# Designing a minibinder against a Roadblock/LAMTOR2 domain protein

A phenylalanine stands out on a helix of the target, a Roadblock/LAMTOR2 domain-containing protein from Chlorobiales. Its aromatic ring shares the site with mostly small or polar side chains and with a loop bearing a serine, an aspartate and an arginine. All structures and binding effects described here are computed, and none has been measured.

Target sequence: MATSNPVLSEKLKEFFTNLRKEVPDIMGLALVSSDGRIIEHDWRAQDMEPDKVGAIASTLLGFGKKTIEILSTGKFLQVLLQSTDATIGVYSAGPRLVLIVSMKQSGNVGILNLQSRKKAAEISVLFQNEEV

Starting minibinder, 74 residues: SEEIDREVRKLSGGDPVESAAFRLIIDHMLDVNKDNGGKVSEEQLKFNMDVIIEIAGVDKADELFEFFLRIIRQ

The two are predicted to dock like this:
């Protein structure tokens, strides 16, 4: 199982609930370890394994950071992917954690980014004193 | 390092696009290992590599993973 700490799991569910309140168009959320393990999620993964989502999120974030570094275009903020149906945001939640969020295409990307980065920072603080 | 660049060029047969992709993959996997204090199991590292290779659409998963393992075992 991806998470074994029930106190952390309950707190993460609260964080996910609060993020959904701030960004109502969210369709799915996952917090993953940079090593690809799912820590907590409420993602609809009909044809995809949750473990693949974890590895995908970690990879996207890593490639995004390296790309910004290579191009020398300032501070890395997030990776965004967009399709006809969804906007996917990938955010750093500390050195070992990644937050990935799926939102309806019609949702407000600016609000998604602002609130997701804020929540990722809060999650990073929560895990400063915890082993993942 | 120059050794990583050399091995990546060998694996890609000198193709510059595939070499760049392999280098990105190796660098990412090294960061995963380092950021987790070297505590990620070999099985989990292989799973991550296999997913990345599938996404990138390249064929050299086993060779790339064996090279990655040589690097972290030094």
């Amino acid at each position: 199982m991806a998470t074994s700490n029930p106190v952390l799991s309950e707190k993460l569910k609260e964080f996910f609930t609060n993020l959904r309140k701030e960004v109502p168009d969210i369709m799915g959320l996952a917090l993953v370890s940079s090593d690809g393990r799912i820590i907590e999620h409420d993602w609809r993964a009909q044809d995809m394994e949750p473990d693949k989502v974890g590895a995908i999120a970690s990879t996207l974030l890593g490639f995004g950071k390296k790309t910004i570094e290579i191009l020398s275009t300032g501070k890395f903020l997030q990776v965004l992917l967009q399709s006809t149906d969804a906007t996917i945001g990938v955010y750093s939640a500390g050195p070992r954690l990644v937050l990935i969020v799926s939102m309806k295409q019609s949702g407000n990307v600016g609000i998604l980014n602002l609130q997701s980065r804020k929540k990722a920072a809060e999650i990073s603080v929560l895990f400063q004193n915890e082993e993942v | 390092s120059e050794e990583i660049d050399r091995e990546v060029r060998k694996l890609s047969g000198g193709d510059p696009v595939e070499s760049a992709a392999f280098r990105l993959i190796i660098d990412h996997m090294l960061d995963v290992n380092k950021d987790n204090g070297g505590k990620v199991s070999e099985e989990q590292l292989k799973f991550n590599m296999d997913v990345i290779i599938e996404i990138a659409g390249v064929d050299k998963a086993d060779e790339l993973f064996e090279f990655f393992l040589r690097i972290i075992r030094q």

The binder meets the target mainly through its second and third helices and the loop between them. Each variant changes the incumbent, the best binder design so far, and is compared with it.

## Leucine 24 to methionine, lysine 34 to arginine, glutamine 44 to arginine

Together, these changes are predicted to benefit binding, and all three are carried forward. On the binder's third helix, Gln44 hydrogen-bonds to the backbone of target Asp35. Arg44 instead lies against that residue and forms a salt bridge with target Asp51, a plausible gain in an acidic patch. On the second helix, Met24 keeps the leucine's contact with target Phe63 but not Lys66, while position 34 has no lasting contact either way. This variant alone cannot apportion the credit.

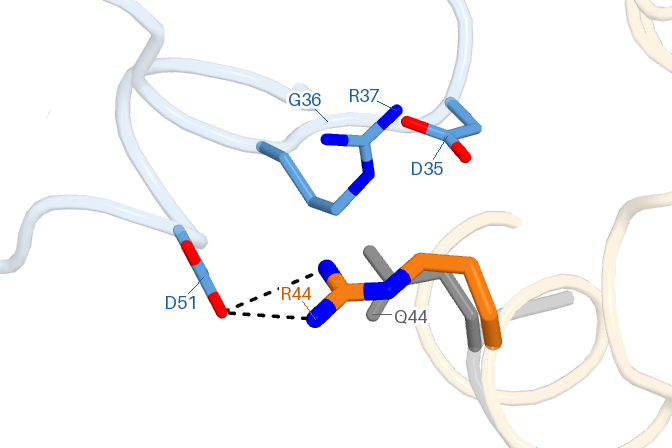
Glutamine 44 to arginine, with the old side chain gray, the new one orange, and target Asp35, Gly36, Arg37 and Asp51 blue. Dashes in these pictures mark polar contacts in a single prediction; only those that persist from model to model count as bonds in the text.

## Isoleucine 52 to alanine

Relative to the incumbent, isoleucine 52 to alanine is predicted to bind far better, and it is kept. Ile52, on the third helix, presses against target Thr59, whereas alanine only grazes Thr59 and Phe63. New contacts appear elsewhere: binder Ile25, Phe47 and Val51 reach target Phe63, Ala55 and Ile56, respectively. Removing bulk seems to let both helices settle against the target.

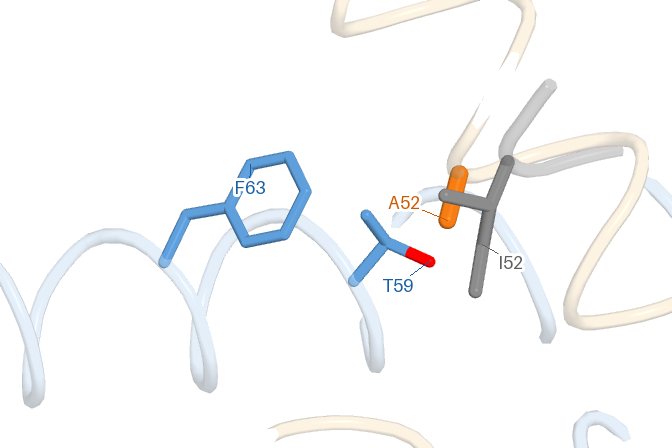
Isoleucine 52 to alanine, beside target Thr59 and Phe63.

## Isoleucine 55 to aspartate

With isoleucine 55 to aspartate, modelled binding trails far behind the incumbent's. Ile55, on the third helix, nestles among target Ile56, Thr59 and Phe63. Aspartate merely brushes target Thr59 and Leu60. The change probably both sacrifices hydrophobic packing and puts a charge where it is poorly solvated.

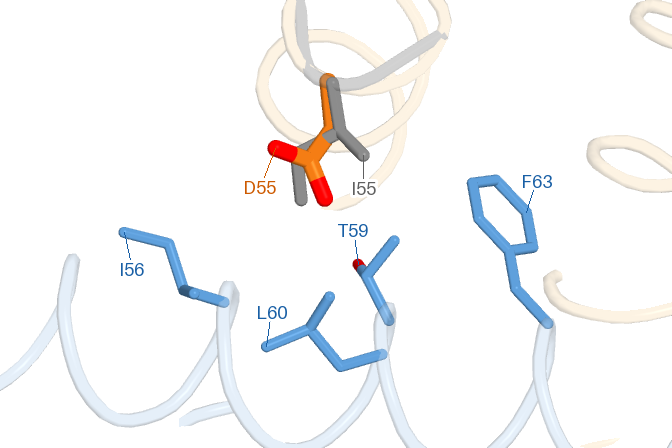
Isoleucine 55 to aspartate, near target Ile56, Thr59, Leu60 and Phe63.

## Alanine 52 to lysine

The predicted interface for alanine 52 to lysine is worse than the incumbent's. Where alanine makes little contact, lysine leans on target Thr59 and hydrogen-bonds to it. However, binder His28 loses Thr59 while gaining target Gly62, and binder Ile55 loses target Phe63. The new bond apparently does not repay the disturbance to its neighbours.

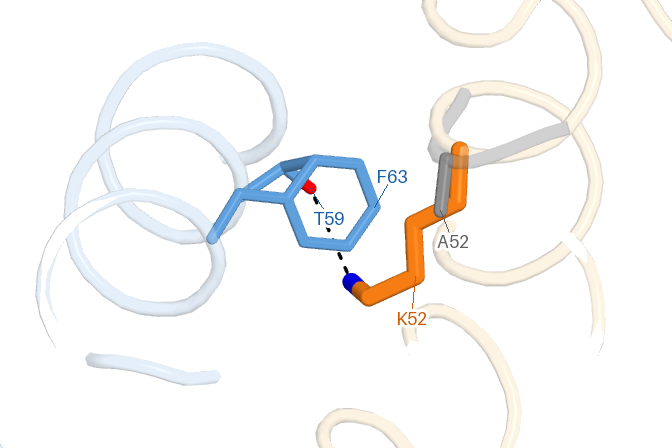
Alanine 52 to lysine, beside target Thr59 and Phe63.

## Arginine 44 to glutamate

Under arginine 44 to glutamate, predicted affinity falls sharply. The salt bridge to target Asp51 disappears, and glutamate only skims target Asp35 and Arg37. A negative side chain is likely repelled by the aspartates that suit arginine.

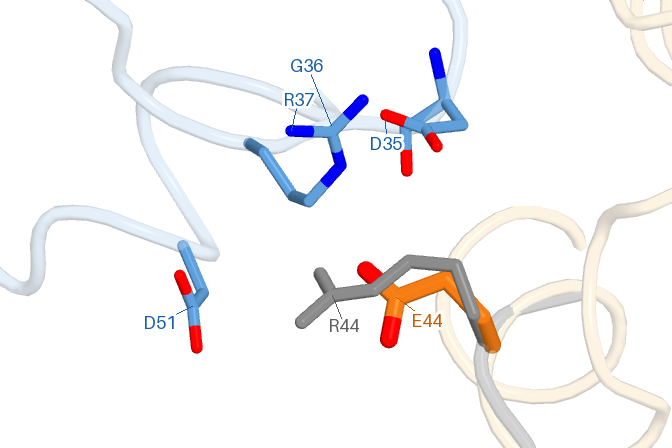
Arginine 44 to glutamate, near target Asp35, Arg37 and Asp51.

## Asparagine 36 to histidine, valine 51 to tyrosine, alanine 52 to methionine

This combination is computed to be highly detrimental to binding. His36, on the second helix, preserves the hydrogen bond to target Ser34 and adds contact with target Asp35 and Arg96. On the third helix, Tyr51 exchanges target Ile56 for Lys52, and Met52 fills in against target Thr59 and Phe63. Meanwhile, binder His28 loses target Thr59, and binder Phe47 loses target Lys52. Crowding at binder position 52 is a reasonable suspect, but no change is isolated.

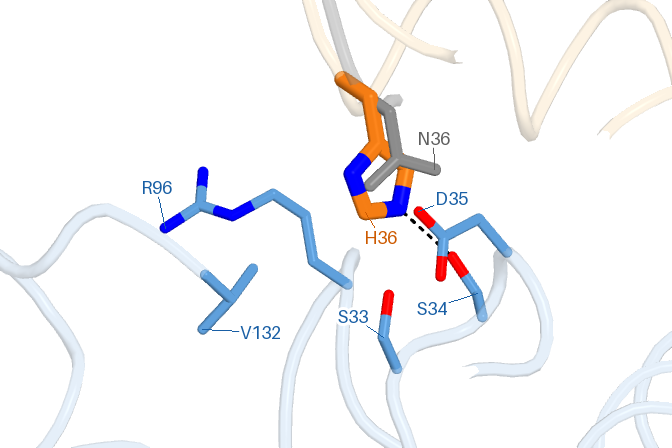
Asparagine 36 to histidine, near target Ser34, Asp35 and Arg96.

## Phenylalanine 47 to arginine

Phenylalanine 47 to arginine is predicted to harm binding. From the third helix, the ring covers target Asp51, Lys52 and Ala55. Arginine replaces that coverage with a salt bridge to Asp51. Since binder Arg44 already pairs with this aspartate, another positive charge may be worth less than the ring's broad surface.

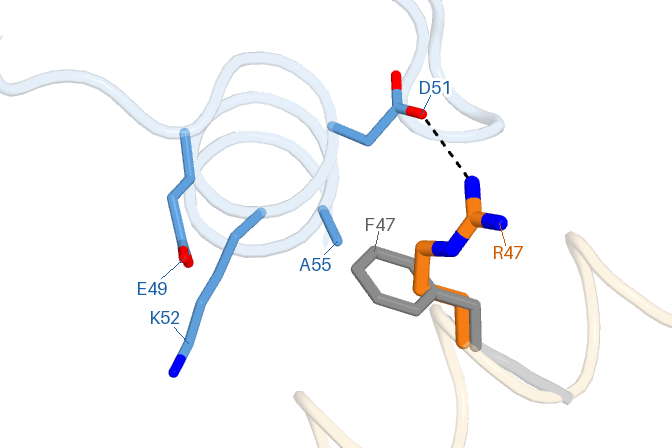
Phenylalanine 47 to arginine, near target Asp51, Lys52 and Ala55.

## Isoleucine 25 to valine, aspartate 27 to arginine, asparagine 48 to histidine

This variant is expected to bind far worse than the incumbent. On the second helix, the shorter Val25 scarcely reaches target Phe63, and Arg27 forfeits the aspartate's salt bridge with target Lys66. On the third, His48 gives up a hydrogen bond to the backbone of target Asp35 for one to Thr59. It also meets target Ala55, which binder Phe47 loses. Any of these losses could contribute, and new contacts from binder His28 and Ala56 evidently fail to compensate.

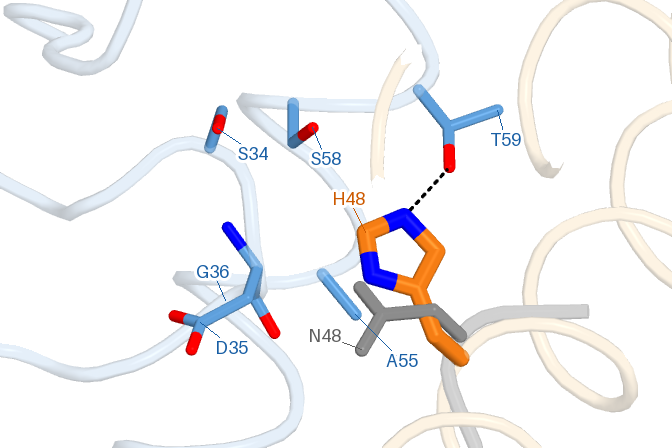
Asparagine 48 to histidine, near target Asp35, Ala55 and Thr59.

## Aspartate 35 to glutamate, glutamate 54 to lysine, isoleucine 55 to leucine

Predicted binding by this variant trails the incumbent's. The binder's own Asp35, on the second helix, touches target Pro95; glutamate adds contact with target Arg96 and a hydrogen bond to Ser34. On the third helix, Lys54 abandons the glutamate's salt bridge with target Lys52, and Leu55 retains target Thr59 but not Ile56 or Phe63. The losses probably outweigh the gains, though their separate costs are unknown.

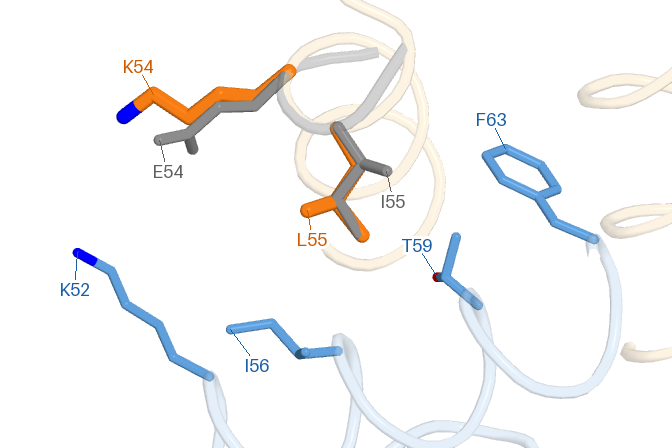
Isoleucine 55 to leucine and glutamate 54 to lysine, near target Lys52, Ile56, Thr59 and Phe63.

## Valine 40 to lysine

The computed interface for valine 40 to lysine is far worse than the incumbent's. Val40, in the binder's loop, rests against target Asp35. Lysine might seem a natural partner for an aspartate, but the variant cannot be placed reliably on the target, so no contacts explain the result. Perhaps the loop needs a compact, nonpolar side chain.

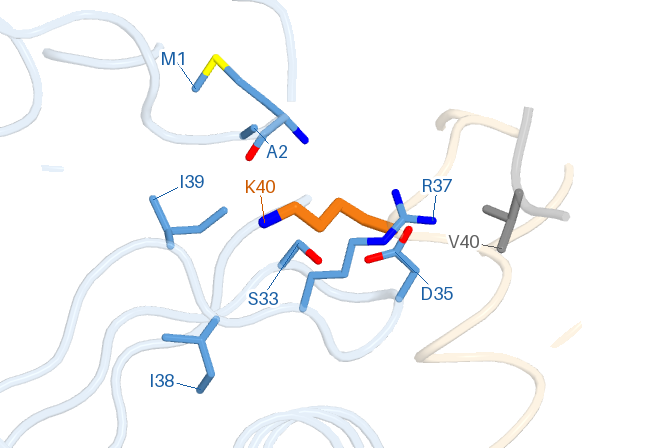
Valine 40 to lysine, laid onto the earlier design's pose near target Asp35, Arg37 and Ile39.

## Alanine 52 to serine

Under alanine 52 to serine, predicted affinity holds about steady, and alanine stays. Serine turns a glancing contact with target Thr59 into a hydrogen bond. It appears small enough to fit, although the bond may only repay the cost of taking its hydroxyl out of water.

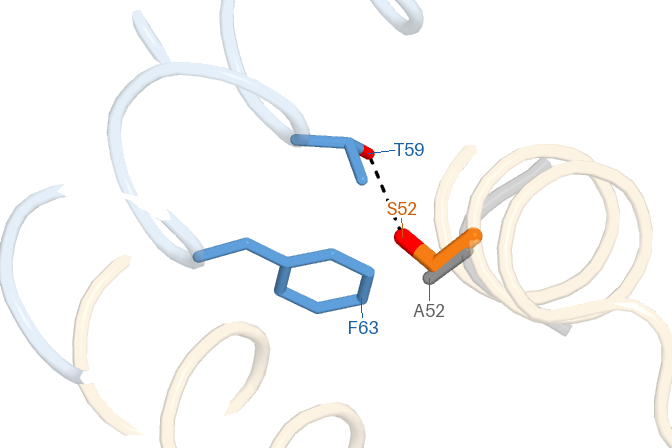
Alanine 52 to serine, beside target Thr59 and Phe63.

## Methionine 24 to tryptophan

Methionine 24 to tryptophan is detrimental to modelled binding. In the incumbent, methionine lies against target Phe63 and Lys66. Tryptophan keeps both and extends to target Thr67 and Ile70, but binder Ile25 loses Phe63. The large ring may win its extra surface at a neighbour's expense.

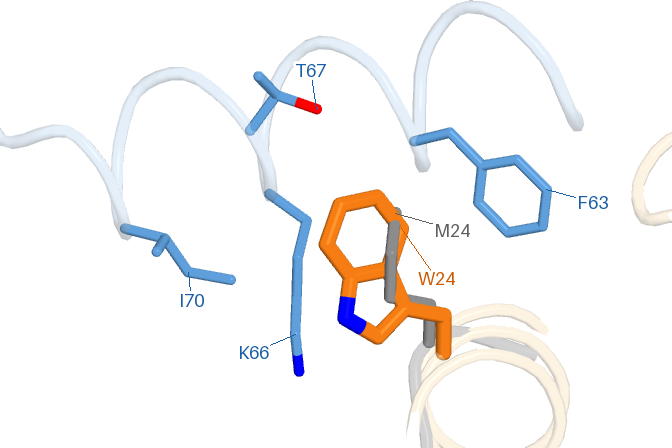
Methionine 24 to tryptophan, near target Phe63, Lys66, Thr67 and Ile70.

## Arginine 44 to glutamine

Arginine 44 to glutamine is predicted to harm binding severely. Restoring the starting residue removes the charge that pairs with target Asp51 and leaves the binder's placement uncertain. This reversal isolates one of the first variant's changes and shows that, in the present design, the prediction depends heavily on Arg44.

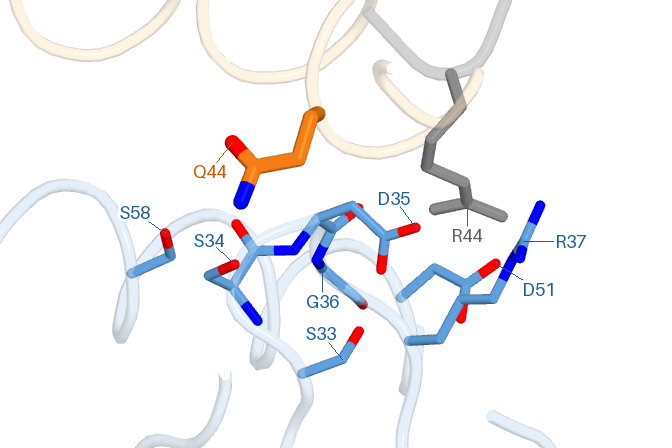
Arginine 44 to glutamine, laid onto the earlier design's pose near target Asp35, Arg37 and Asp51.

## Alanine 52 to leucine

Relative to the incumbent, alanine 52 to leucine is expected to bind far worse. Alanine sits lightly by target Thr59 and Phe63; with leucine, no dependable arrangement of the complex emerges. Alongside isoleucine, lysine and serine, this suggests room for only a small residue. Lysine may cost less than leucine because its unbranched chain can bend away.

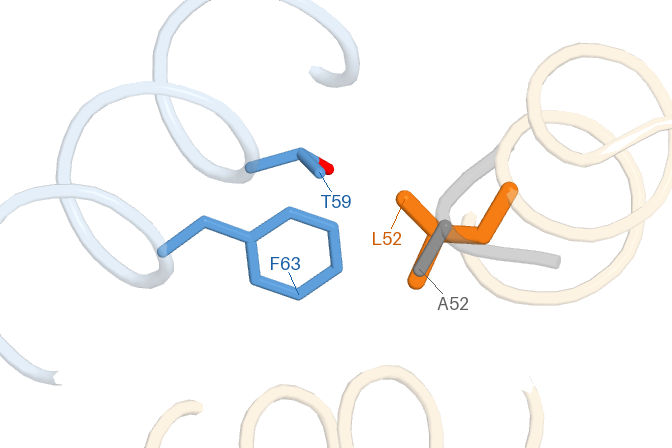
Alanine 52 to leucine, beside target Thr59 and Phe63.

## Methionine 24 to tryptophan, histidine 28 to serine, asparagine 36 to histidine

With these second-helix changes, computed binding falls far short of the incumbent's. The model is too uncertain to reveal new contacts. Tryptophan is already unfavorable alone, and serine may be too short to replace His28 against target Ser58 and Thr59. Neither that change nor the replacement of Asn36, the partner of target Ser34, is tested separately.

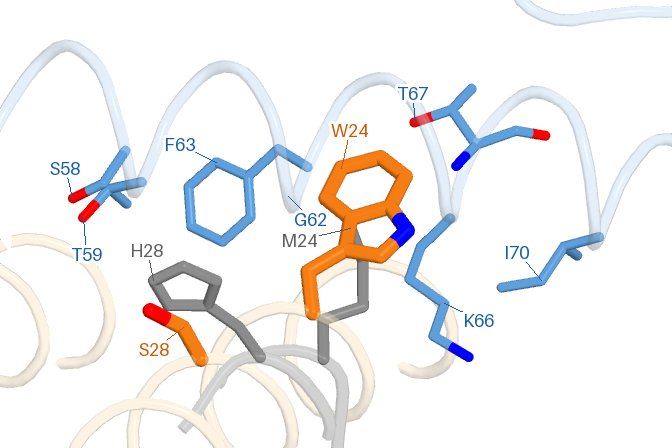
Methionine 24 to tryptophan and histidine 28 to serine, near target Ser58, Thr59, Phe63 and Lys66.

## Arginine 44 to leucine

The predicted interface for arginine 44 to leucine is much poorer than the incumbent's. Leucine offers hydrocarbon surface but cannot form arginine's salt bridge with target Asp51, and the binder finds no convincing position. Acidic, neutral polar and hydrophobic replacements all fare badly, which points to a need for positive charge with long reach.

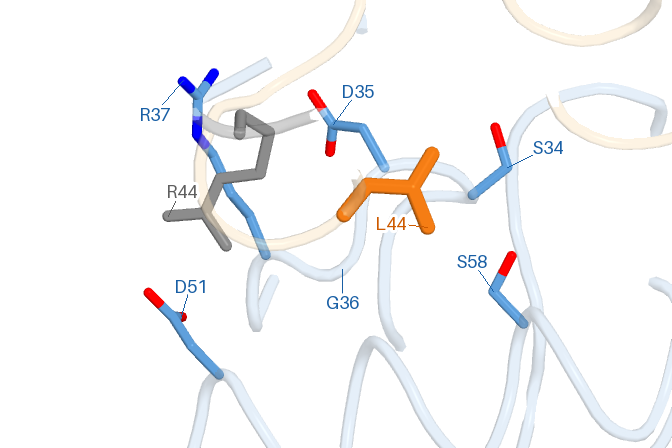
Arginine 44 to leucine, laid onto the earlier design's pose near target Asp35, Arg37 and Asp51.

## Methionine 49 to isoleucine

Under methionine 49 to isoleucine, predicted affinity goes up, and the variant becomes the incumbent. Neither side chain at this third-helix position keeps contact with the target, although binder Val32 now meets target Ser34. The contacts offer no direct explanation; a shift in the binder's own packing is one possibility.

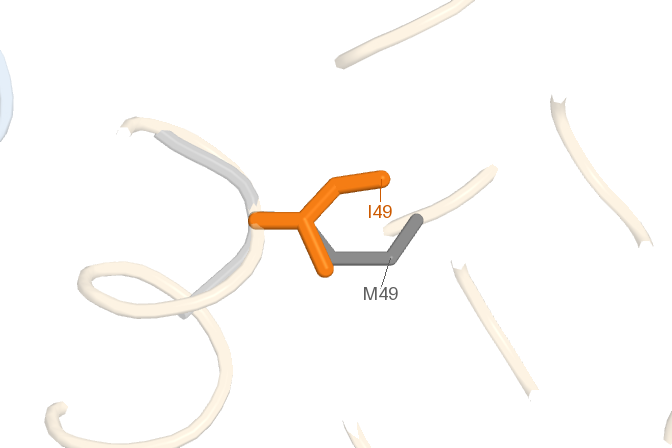
Methionine 49 to isoleucine, with no target residue close enough to be drawn.

## Asparagine 48 to aspartate

Asparagine 48 to aspartate is computed to be detrimental to binding. Asparagine sits against target Asp35 and hydrogen-bonds to its backbone, whereas aspartate makes only faint contact with target Asp35 and Ala55. The two side chains have similar shapes, so the likely causes are the lost amide donor and a negative charge beside an acidic residue.

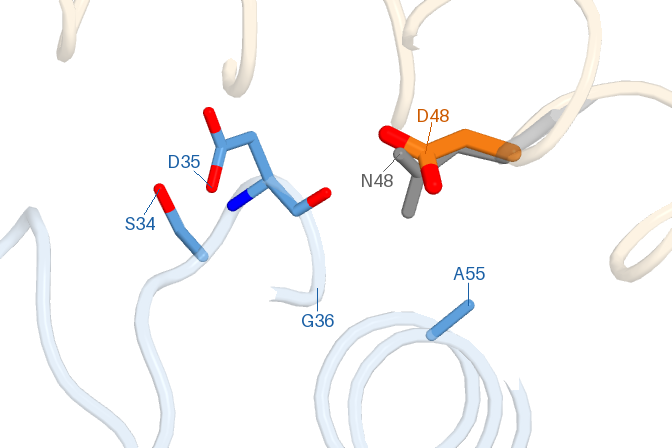
Asparagine 48 to aspartate, near target Ser34, Asp35, Gly36 and Ala55.

## Isoleucine 25 to tryptophan, valine 32 to tryptophan, valine 40 to lysine

These changes together are predicted to be very harmful to binding. In the incumbent, Ile25 meets target Phe63, Val32 on the same helix meets target Ser34 and Asp35, and Val40 also touches that aspartate. The variant yields no trustworthy complex. Lys40 alone is strongly unfavorable in an earlier design, so the tryptophans cannot be judged individually.

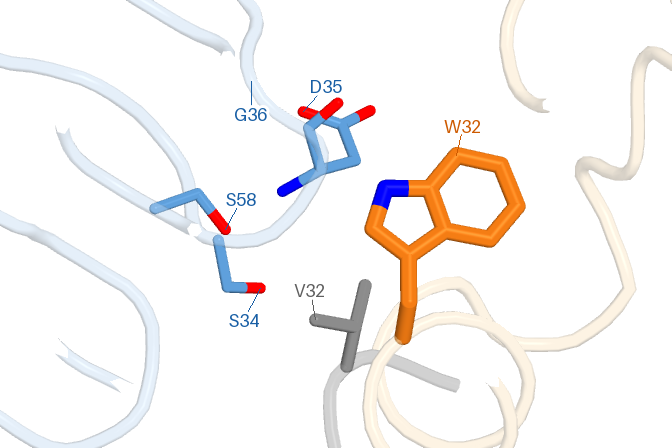
Valine 32 to tryptophan, near target Ser34, Asp35, Gly36 and Ser58.

## What the target wants from a binder

The best design carries leucine 24 to methionine, lysine 34 to arginine, glutamine 44 to arginine, methionine 49 to isoleucine and isoleucine 52 to alanine. It is predicted to bind far better than the start, with a confidently modelled interface.

Final sequence: SEEIDREVRKLSGGDPVESAAFRMIIDHMLDVNRDNGGKVSEERLKFNIDVAIEIAGVDKADELFEFFLRIIRQ

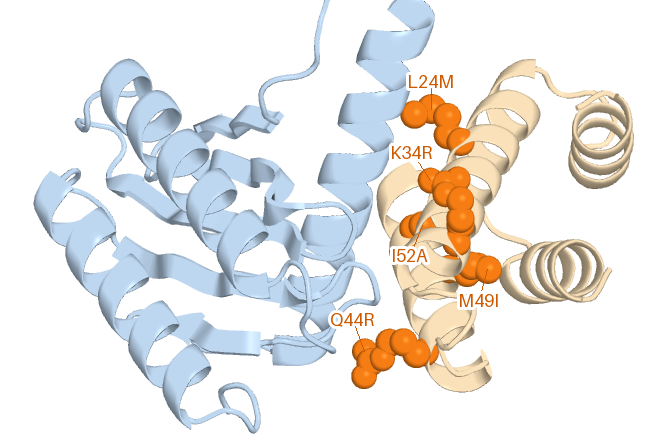
The final complex, with the target pale blue, the binder pale orange and side chains that differ from the start as orange spheres.

Around target Asp35 and Asp51, the predictions favor a binder with arginine at 44 for the salt bridge, asparagine at 48 for the backbone hydrogen bond, and a compact valine at 40. They disfavor acids at 44 or 48, glutamine or leucine at 44, and lysine at 40.

Along the target helix running through Phe63, they favor hydrophobic coverage from binder Phe47 and Ile55, with a small alanine or serine at 52. Bulk at 52, arginine at 47, aspartate at 55 and tryptophan at 24 all weaken predicted binding. Binder Met24, Ile25, His28, Val32, Asp35, Asn36 and Glu54 complete the interface, though their individual worth is less certain. Away from direct contact, isoleucine is preferred to methionine at 49. Overall, the predictions favor side chains that let their neighbours sit well over larger ones that add contacts of their own.